Q: The target is a GyrI-like small molecule binding domain-containing protein from Mycoplasmatota, possibly just one domain of it.

Target sequence: MKFIETCAELKLTHILKYQAILYNHEMDDIIGEMIHYIESKKGKATRILTITKGLNFETGKQRLVMDFYIEMNQPTIGSNKFSYLPIYELTNCVVSKYKGHPQNASIATKEVNDYIKKHELEPISPVHQVMKIDKKTKKKEQKKNEVDLEVYIKVN

Starting design, a 91-residue minibinder: DDDDDDIRDFILRRFGSDAFWIALALDGLIFMLRLAALKNDKEEIKKIAKNFFKFLKEEFPDDEDTPAFKEALKISKEKIKEYAPDEDDEE

Predicted complex (target, then binder):
Amino acid sequence: MKFIETCAELKLTHILKYQAILYNHEMDDIIGEMIHYIESKKGKATRILTITKGLNFETGKQRLVMDFYIEMNQPTIGSNKFSYLPIYELTNCVVSKYKGHPQNASIATKEVNDYIKKHELEPISPVHQVMKIDKKTKKKEQKKNEVDLEVYIKVN
Amino acid sequence: DDDDDDIRDFILRRFGSDAFWIALALDGLIFMLRLAALKNDKEEIKKIAKNFFKFLKEEFPDDEDTPAFKEALKISKEKIKEYAPDEDDEE
Repeated sequence: MKFIETCAELKLTHILKYQAILYNHEMDDIIGEMIHYIESKKGKATRILTITKGLNFETGKQRLVMDFYIEMNQPTIGSNKFSYLPIYELTNCVVSKYKGHPQNASIATKEVNDYIKKHELEPISPVHQVMKIDKKTKKKEQKKNEVDLEVYIKVN
Repeated sequence: DDDDDDIRDFILRRFGSDAFWIALALDGLIFMLRLAALKNDKEEIKKIAKNFFKFLKEEFPDDEDTPAFKEALKISKEKIKEYAPDEDDEE
């Protein structure tokens, strides 16, 4: 967990995209719906990218403003709700990796932000969080109750 | 073909915890504060901060002693001071 990478690139291809303002209980339903759609079109989800863009307080409760980019193994036709994006790329990033218990998942973001502050870099993107979907990894991670994620922030 | 059940378990394990949601809310807060600071909008910064502290306590009352909750409070206070120093607001 002590590794920071600079000048890193995040690149996804064949993306199902959805932009949402969500309550705390809706995230798994949104991702599940997107994956179900992908599978109904004979695709397979390979990575989940979340882009956390802010908070919304207008309903008297807190909502996340978030983009969901699910990478697929092949292109697909979008729907009224889910659009298709052939490529997404974010360059010149500071990256940290985290593998461990979900309660400590914020460590990766903290390490990236601490590095940015220490080196007086200018962050110019929201936090990008990436998780891989792999049957072998799922089985082993389920046994350990761990998450395996990468956090990217683009800098000038 | 049990892929749907496996993927739902994967999602719930990663996205179903309060700690994960709290971390994401903190990420959202920090980005909003930065955008408001770029506009020099000190009232928006105060409003965002007040709402975040209120909702963190109201929505996660059982998590108050958890590392995720404590870290979110600590980091949010540090970022608010960074983006809205009081010295320019007064006299």

How does the binder sit?

A: Every structure and every effect on binding here is a model's prediction, with no experiment behind it. The binder's first helix lays Ile11 and Phe15 against a greasy target patch around Ile31 and Met131. Its second helix crosses the target's strands, with Trp21 and Leu24 against target Leu64, Asp27 against Val127, and Phe31 against Pro126. The third helix meets the target's Phe57 loop, and the fourth touches target Lys110. This design is the first reference.

Q: The first trial makes F31M and R34F in the second helix. Would this variant be preferred over the reference?

A: No, the reference is predicted to bind far better. Binder Phe31 covers target Lys53, Ser125 and Pro126, whereas methionine reaches only Pro126. Phe34 stays against target Pro123 but lacks arginine's hydrogen bond to the Ser125 backbone. Losing the broad ring at 31 may be costly, though neither mutation is isolated.

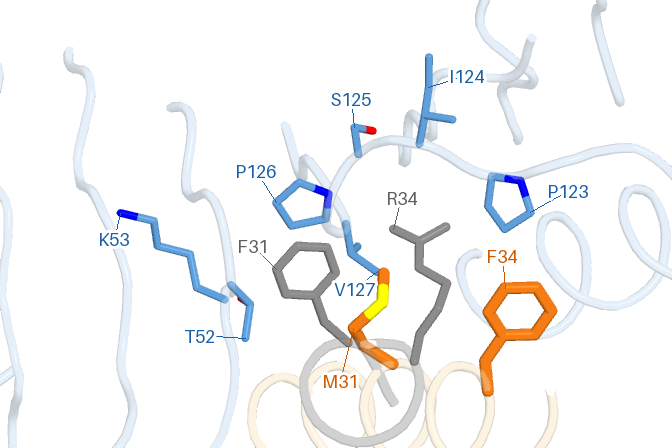
F31M and R34F near target Lys53, Pro123, Ser125 and Pro126, with old side chains gray, new ones orange and target residues blue. Here and below, any dashes link polar atoms that lie close in one sampled model; the text follows the consensus of the predictions, so the two can differ.

Q: Do D9P and E82Y make this a better binder?

A: No, a worse one, by prediction. Neither position holds a steady target contact before or after, so direct contacts explain little. Proline lacks the backbone NH that a helix needs and might disturb the first helix.

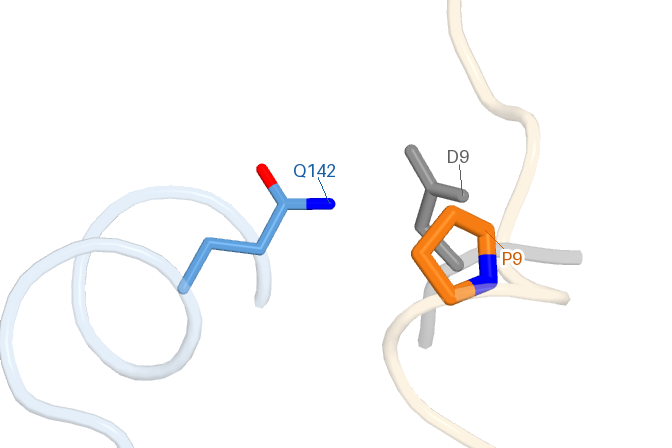
D9P, shown with target Gln142.

Q: After L29A and F55W, does the binder hold the target more or less avidly?

A: Less avidly, the model suggests. Binder position 29 only grazes target Leu55 either way. In the third helix, Phe55 lies along target Phe57, Gly60, Lys61 and Gln62, but tryptophan keeps only Gln62. The larger ring may fit poorly, or trimming Leu29 may loosen the binder's own packing.

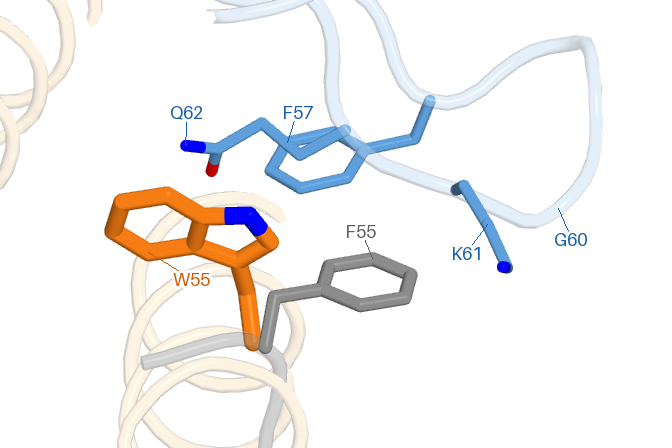
F55W beside target Phe57, Gly60, Lys61 and Gln62.

Q: Would a D27N variant be favored over the reference?

A: Yes, it is predicted to bind better, and it becomes the reference. Binder Asp27, in the second helix, rests against target Thr52 and Val127. Asparagine keeps Val127 and hydrogen-bonds to target Thr109 and Gln129. A neutral amide probably suits this spot because it costs less to bury than a charge and can donate hydrogen bonds as well as accept them.

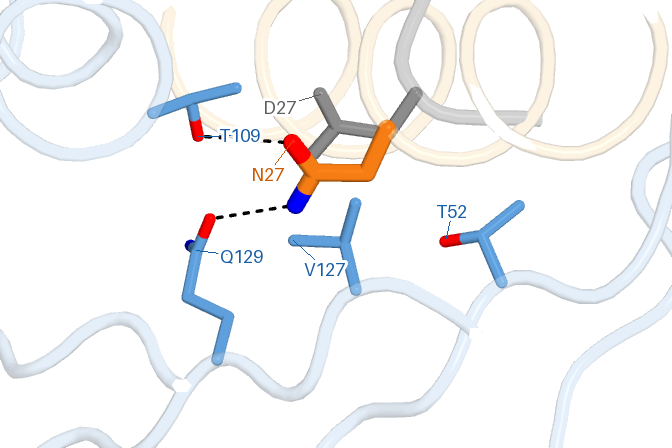
D27N among target Thr52, Thr109, Val127 and Gln129.

Q: Do F15Y and R34M improve the binder?

A: No, predicted binding is about the same, so the reference stays. Tyr15 keeps phenylalanine's contacts with target Met27, Ile31, Ile48 and Met131, and adds Thr50. Met34 lies against target Pro123 and Ser125 without arginine's hydrogen bond, which hints that the bond is dispensable.

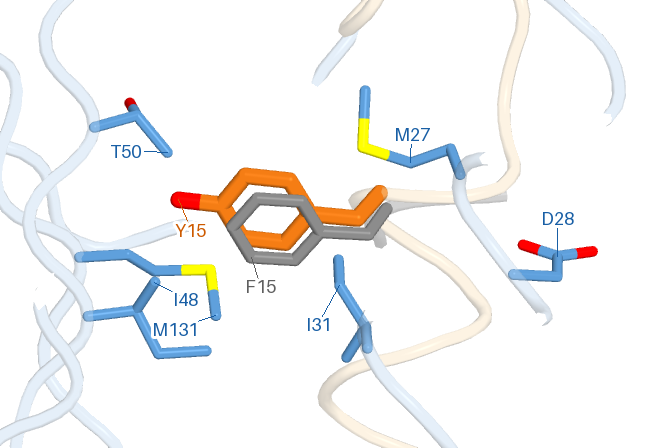
F15Y with target Met27, Ile31, Ile48, Thr50 and Met131.

Q: With L12Y and E58A, is binding more or less avid?

A: Less avid, according to the prediction. Binder Leu12 nestles against target Asp28 and Ile31, while tyrosine merely brushes Asp28. In the third helix, alanine gives up Glu58's hydrogen bond to target Gln62. Either loss could be responsible.

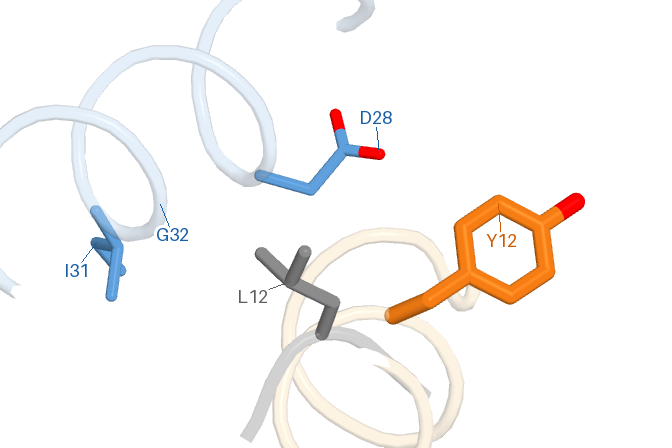
L12Y next to target Asp28, Ile31 and Gly32.

Q: Would a variant with D4S and I11F be preferred?

A: No, the reference is expected to bind far better. Ser4 replaces a like-charge encounter with target Glu39 by a hydrogen bond, but loses a salt bridge to target Lys44. Phe11 keeps isoleucine's contacts with target Ile35, Ile48 and Ile133, and adds Met131. Elsewhere, binder Leu24 leaves target Thr50 and Gln129. The bulky ring may shift the binder, but these contacts don't clearly explain so large a drop.

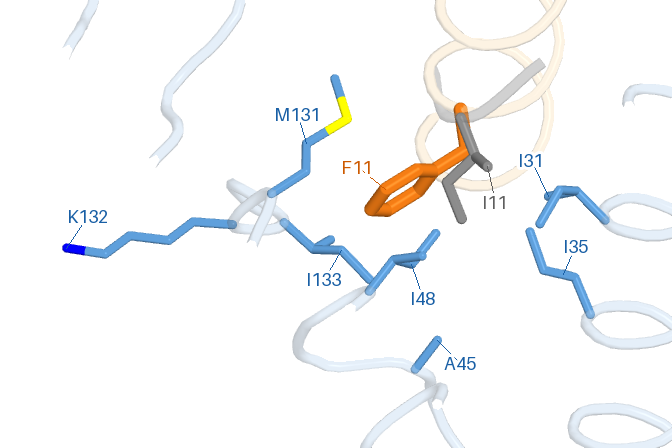
I11F among target Ile31, Ile35, Ile48, Met131 and Ile133.

Q: Do D6N and I11M, both in the first helix, make a better binder?

A: No, a far worse one in the model. Asn6 loses aspartate's salt bridge to target Lys139. Met11 only skims target Ile48, where isoleucine also engages Ile35 and Ile133. Both replacements of Ile11 accompany large drops, suggesting that its compact, branched shape matters, although each comes with a lost salt bridge too.

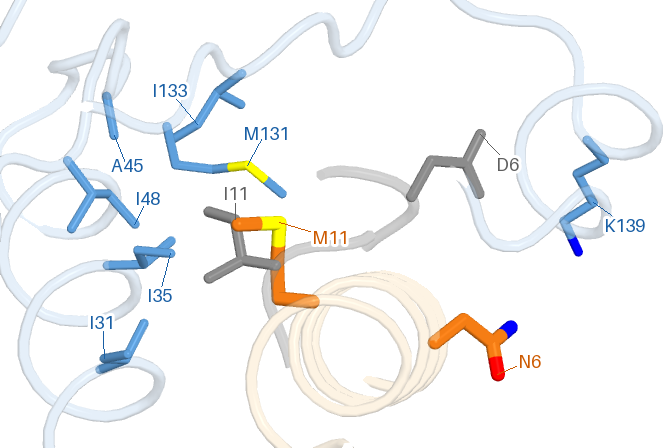
I11M and D6N with target Ile35, Ile48, Ile133 and Lys139.

Q: After E82W alone, does the binder engage more or less avidly?

A: Less avidly, the prediction indicates. Glutamate and tryptophan at this fourth-helix position both touch target Lys117. An acid plausibly suits that positive neighbor better than a large ring does, which also fits the earlier decline with Tyr82.

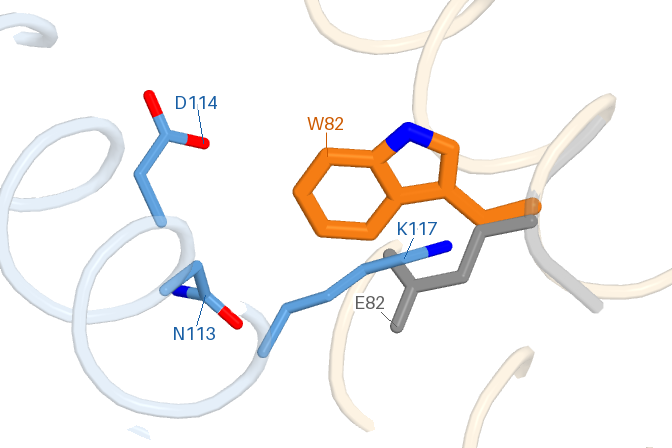
E82W near target Asn113, Asp114 and Lys117.

Q: Would F20M with A25Y, both in the second helix, be favored over the reference?

A: No, the reference is predicted to bind much better. Met20 keeps target Leu149 but trades phenylalanine's contacts with Met131 and Val147 for Pro102 and Ala105. Ala25 scarcely reaches target Leu55 and Leu64; tyrosine presses against both and hydrogen-bonds to target Asn24. Meanwhile, binder Trp21 and Leu24 lose hydrogen bonds to the target. Tyrosine may gain its contacts by displacing its neighbors, though Met20 could share the blame.

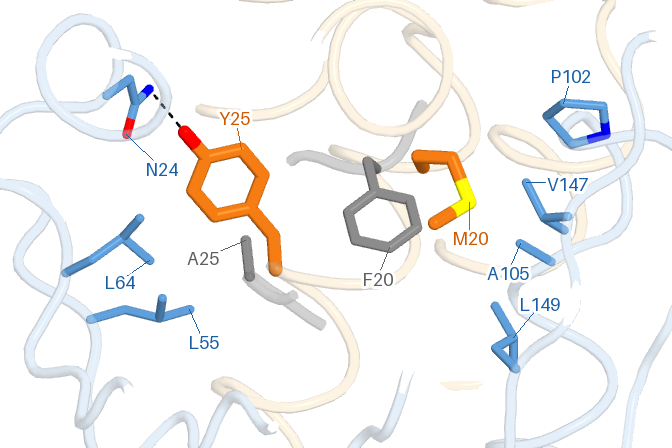
F20M and A25Y with target Asn24, Leu55, Leu64, Pro102, Val147 and Leu149.

Q: Do A19E and G28Q make it a better binder?

A: No, it is predicted to be far worse, and the model cannot place it reliably on the target. In the reference, binder Ala19 sits against target Pro102 and Gln103, and Gly28 just grazes target Thr52. These second-helix sites may lack room for long side chains, but there are no trustworthy new contacts to check.

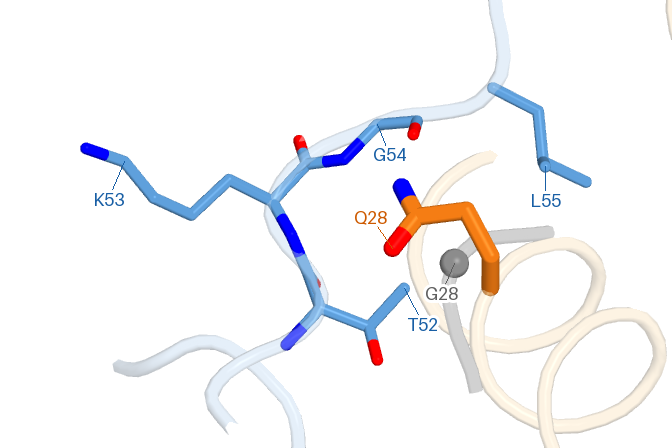
G28Q by target Thr52, Lys53, Gly54 and Leu55.

Q: Following N27W and F31M, is the target bound more or less avidly?

A: Far less avidly, by prediction, and the binder's placement is uncertain. Tryptophan removes the amide that bonds to target Thr109 and Gln129, and may be too large for its space. Methionine removes the ring covering target Lys53, Ser125 and Pro126. Met31 appears in another large drop, again with a companion mutation.

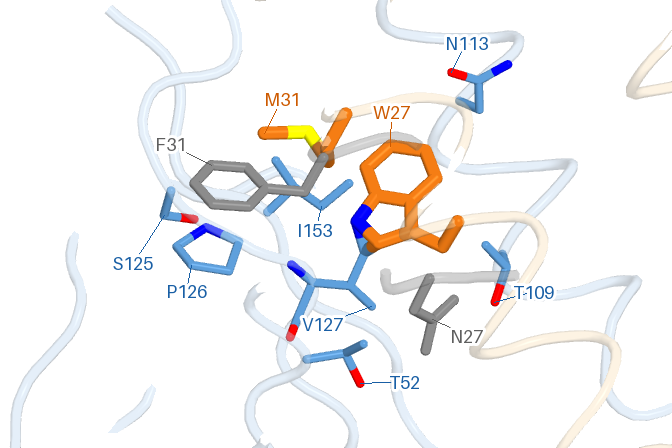
N27W and F31M near target Thr52, Thr109, Ser125, Pro126 and Val127.

Q: Would an F31Y variant be preferred?

A: No, neither is predicted to bind better, and Phe31 stays. Tyrosine covers the same target residues, Lys53, Ser125 and Pro126. The flat ring seems to be what counts, with the hydroxyl adding nothing evident.

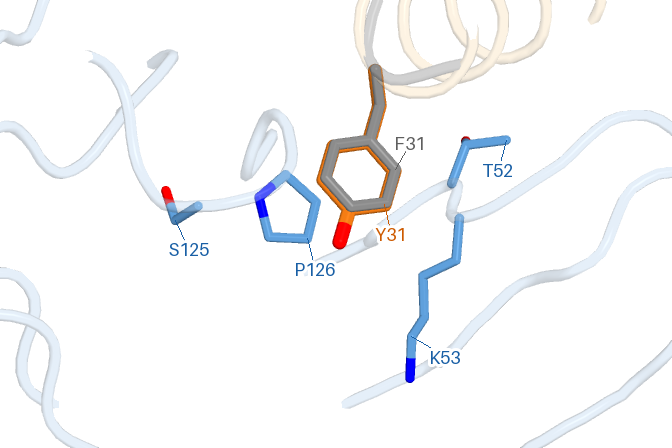
F31Y with target Thr52, Lys53, Ser125 and Pro126.

Q: Do W21Y and A23F, in the second helix, make a better binder?

A: Yes, the model says they do, and both join D27N in the reference. Tyr21 keeps tryptophan's contacts with target Tyr23, Asn24, Met27 and Leu64, but loses Met66. It exchanges a hydrogen bond to the target's Asn24 backbone for bonds to the Leu22 and Leu64 backbones.

Binder Ala23 hardly reaches target Ala105, Ser106 and Gln129, whereas phenylalanine settles against them and extends to Leu149 and Val151. Binder Asn27 loses its bond to Gln129. Filling a hollow and satisfying backbone groups could both help, but the credit belongs to the pair.

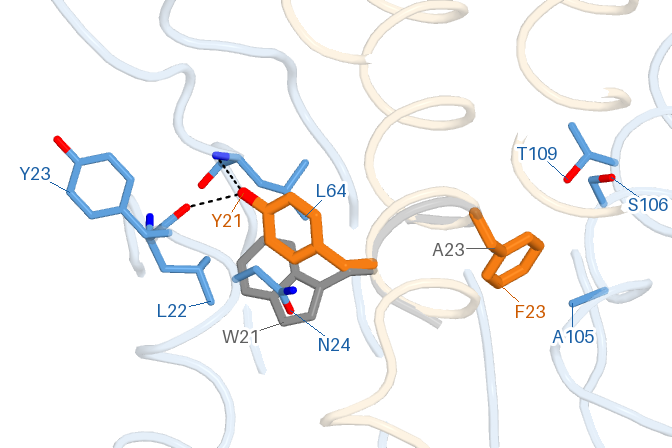
W21Y and A23F with target Leu22, Asn24, Leu64, Ala105 and Ser106.

Q: After R34M alone, is binding more or less avid?

A: Apparently neither; predicted binding looks unchanged, and Arg34 stays. Methionine keeps the contact with target Pro123 and drops the hydrogen bond to the Ser125 backbone. That bond therefore seems to contribute little, and its loss is unlikely to explain the first trial's large decline.

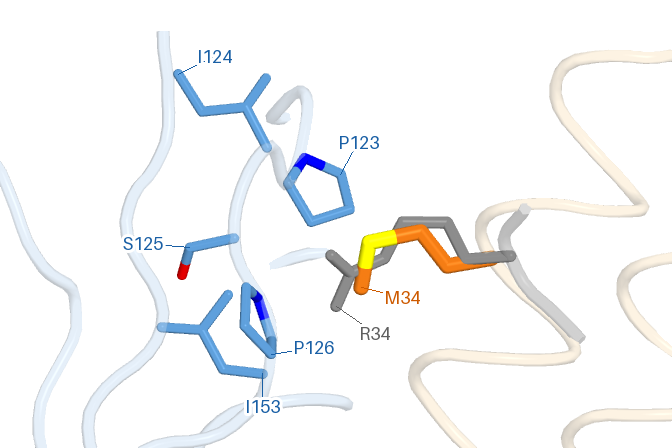
R34M beside target Pro123, Ile124, Ser125 and Pro126.

Q: Would R8D with F55M be favored over the reference?

A: No, they are predicted to bind about equally, so the reference stands. Binder Arg8 touches target Gly32 and hydrogen-bonds to its backbone, while aspartate makes no steady contact. Met55 touches target Gln62, just as phenylalanine does in this reference. Both sites seem tolerant, unless the effects cancel.

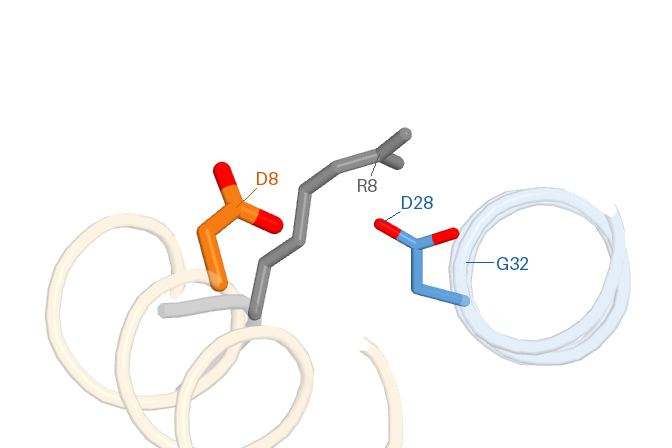
R8D near target Asp28 and Gly32.

Q: Which design comes out best overall?

A: The one carrying D27N, W21Y and A23F. It is predicted to bind far better than the start, and the model is confident of its interface.

Final sequence: DDDDDDIRDFILRRFGSDAFYIFLALNGLIFMLRLAALKNDKEEIKKIAKNFFKFLKEEFPDDEDTPAFKEALKISKEKIKEYAPDEDDEE

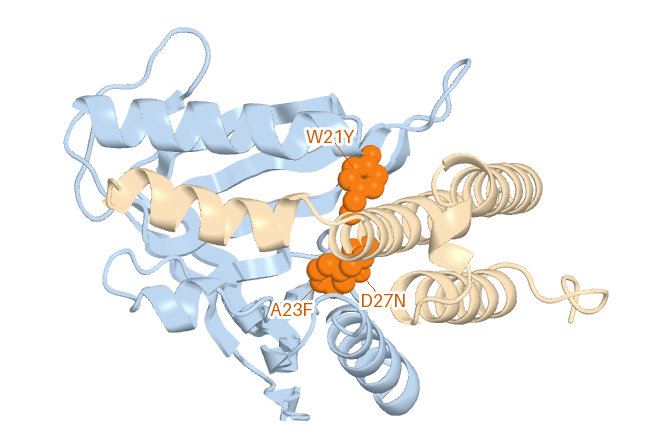
The whole final complex, with the target pale blue, the binder pale orange and the side chains that differ from the start as orange spheres.

Q: What does this target want from a binder?

A: The predictions favor a closely fitted second helix. Position 27 does best as a small neutral amide bonding to target Thr109. Tyr21 and Phe23 are favored as a pair, one bonding to the target's backbone, the other reaching target Leu149 and Val151. Position 31 suits phenylalanine or tyrosine over target Pro126, and Leu24, never varied, rests against target Leu64 and Met66.

On the first helix, the predictions favor branched hydrophobic residues at 11 and 12 and an aromatic ring at 15, against the patch around target Ile31. Glutamate is preferred at 82, beside target Lys117. Position 34 accepts methionine, and 8 and 55 appear to allow some change.

The predictions disfavor a charge or a large ring at 27 and tryptophan at 82. Paired mutations also caution against enlarging 19, 25 or 28, replacing Phe20 or Phe31 with methionine, putting proline in the first helix, and removing the salt bridges from Asp4 and Asp6. Added bulk seems to pay where it fills empty space, and extra contacts alone do not guarantee better predicted binding.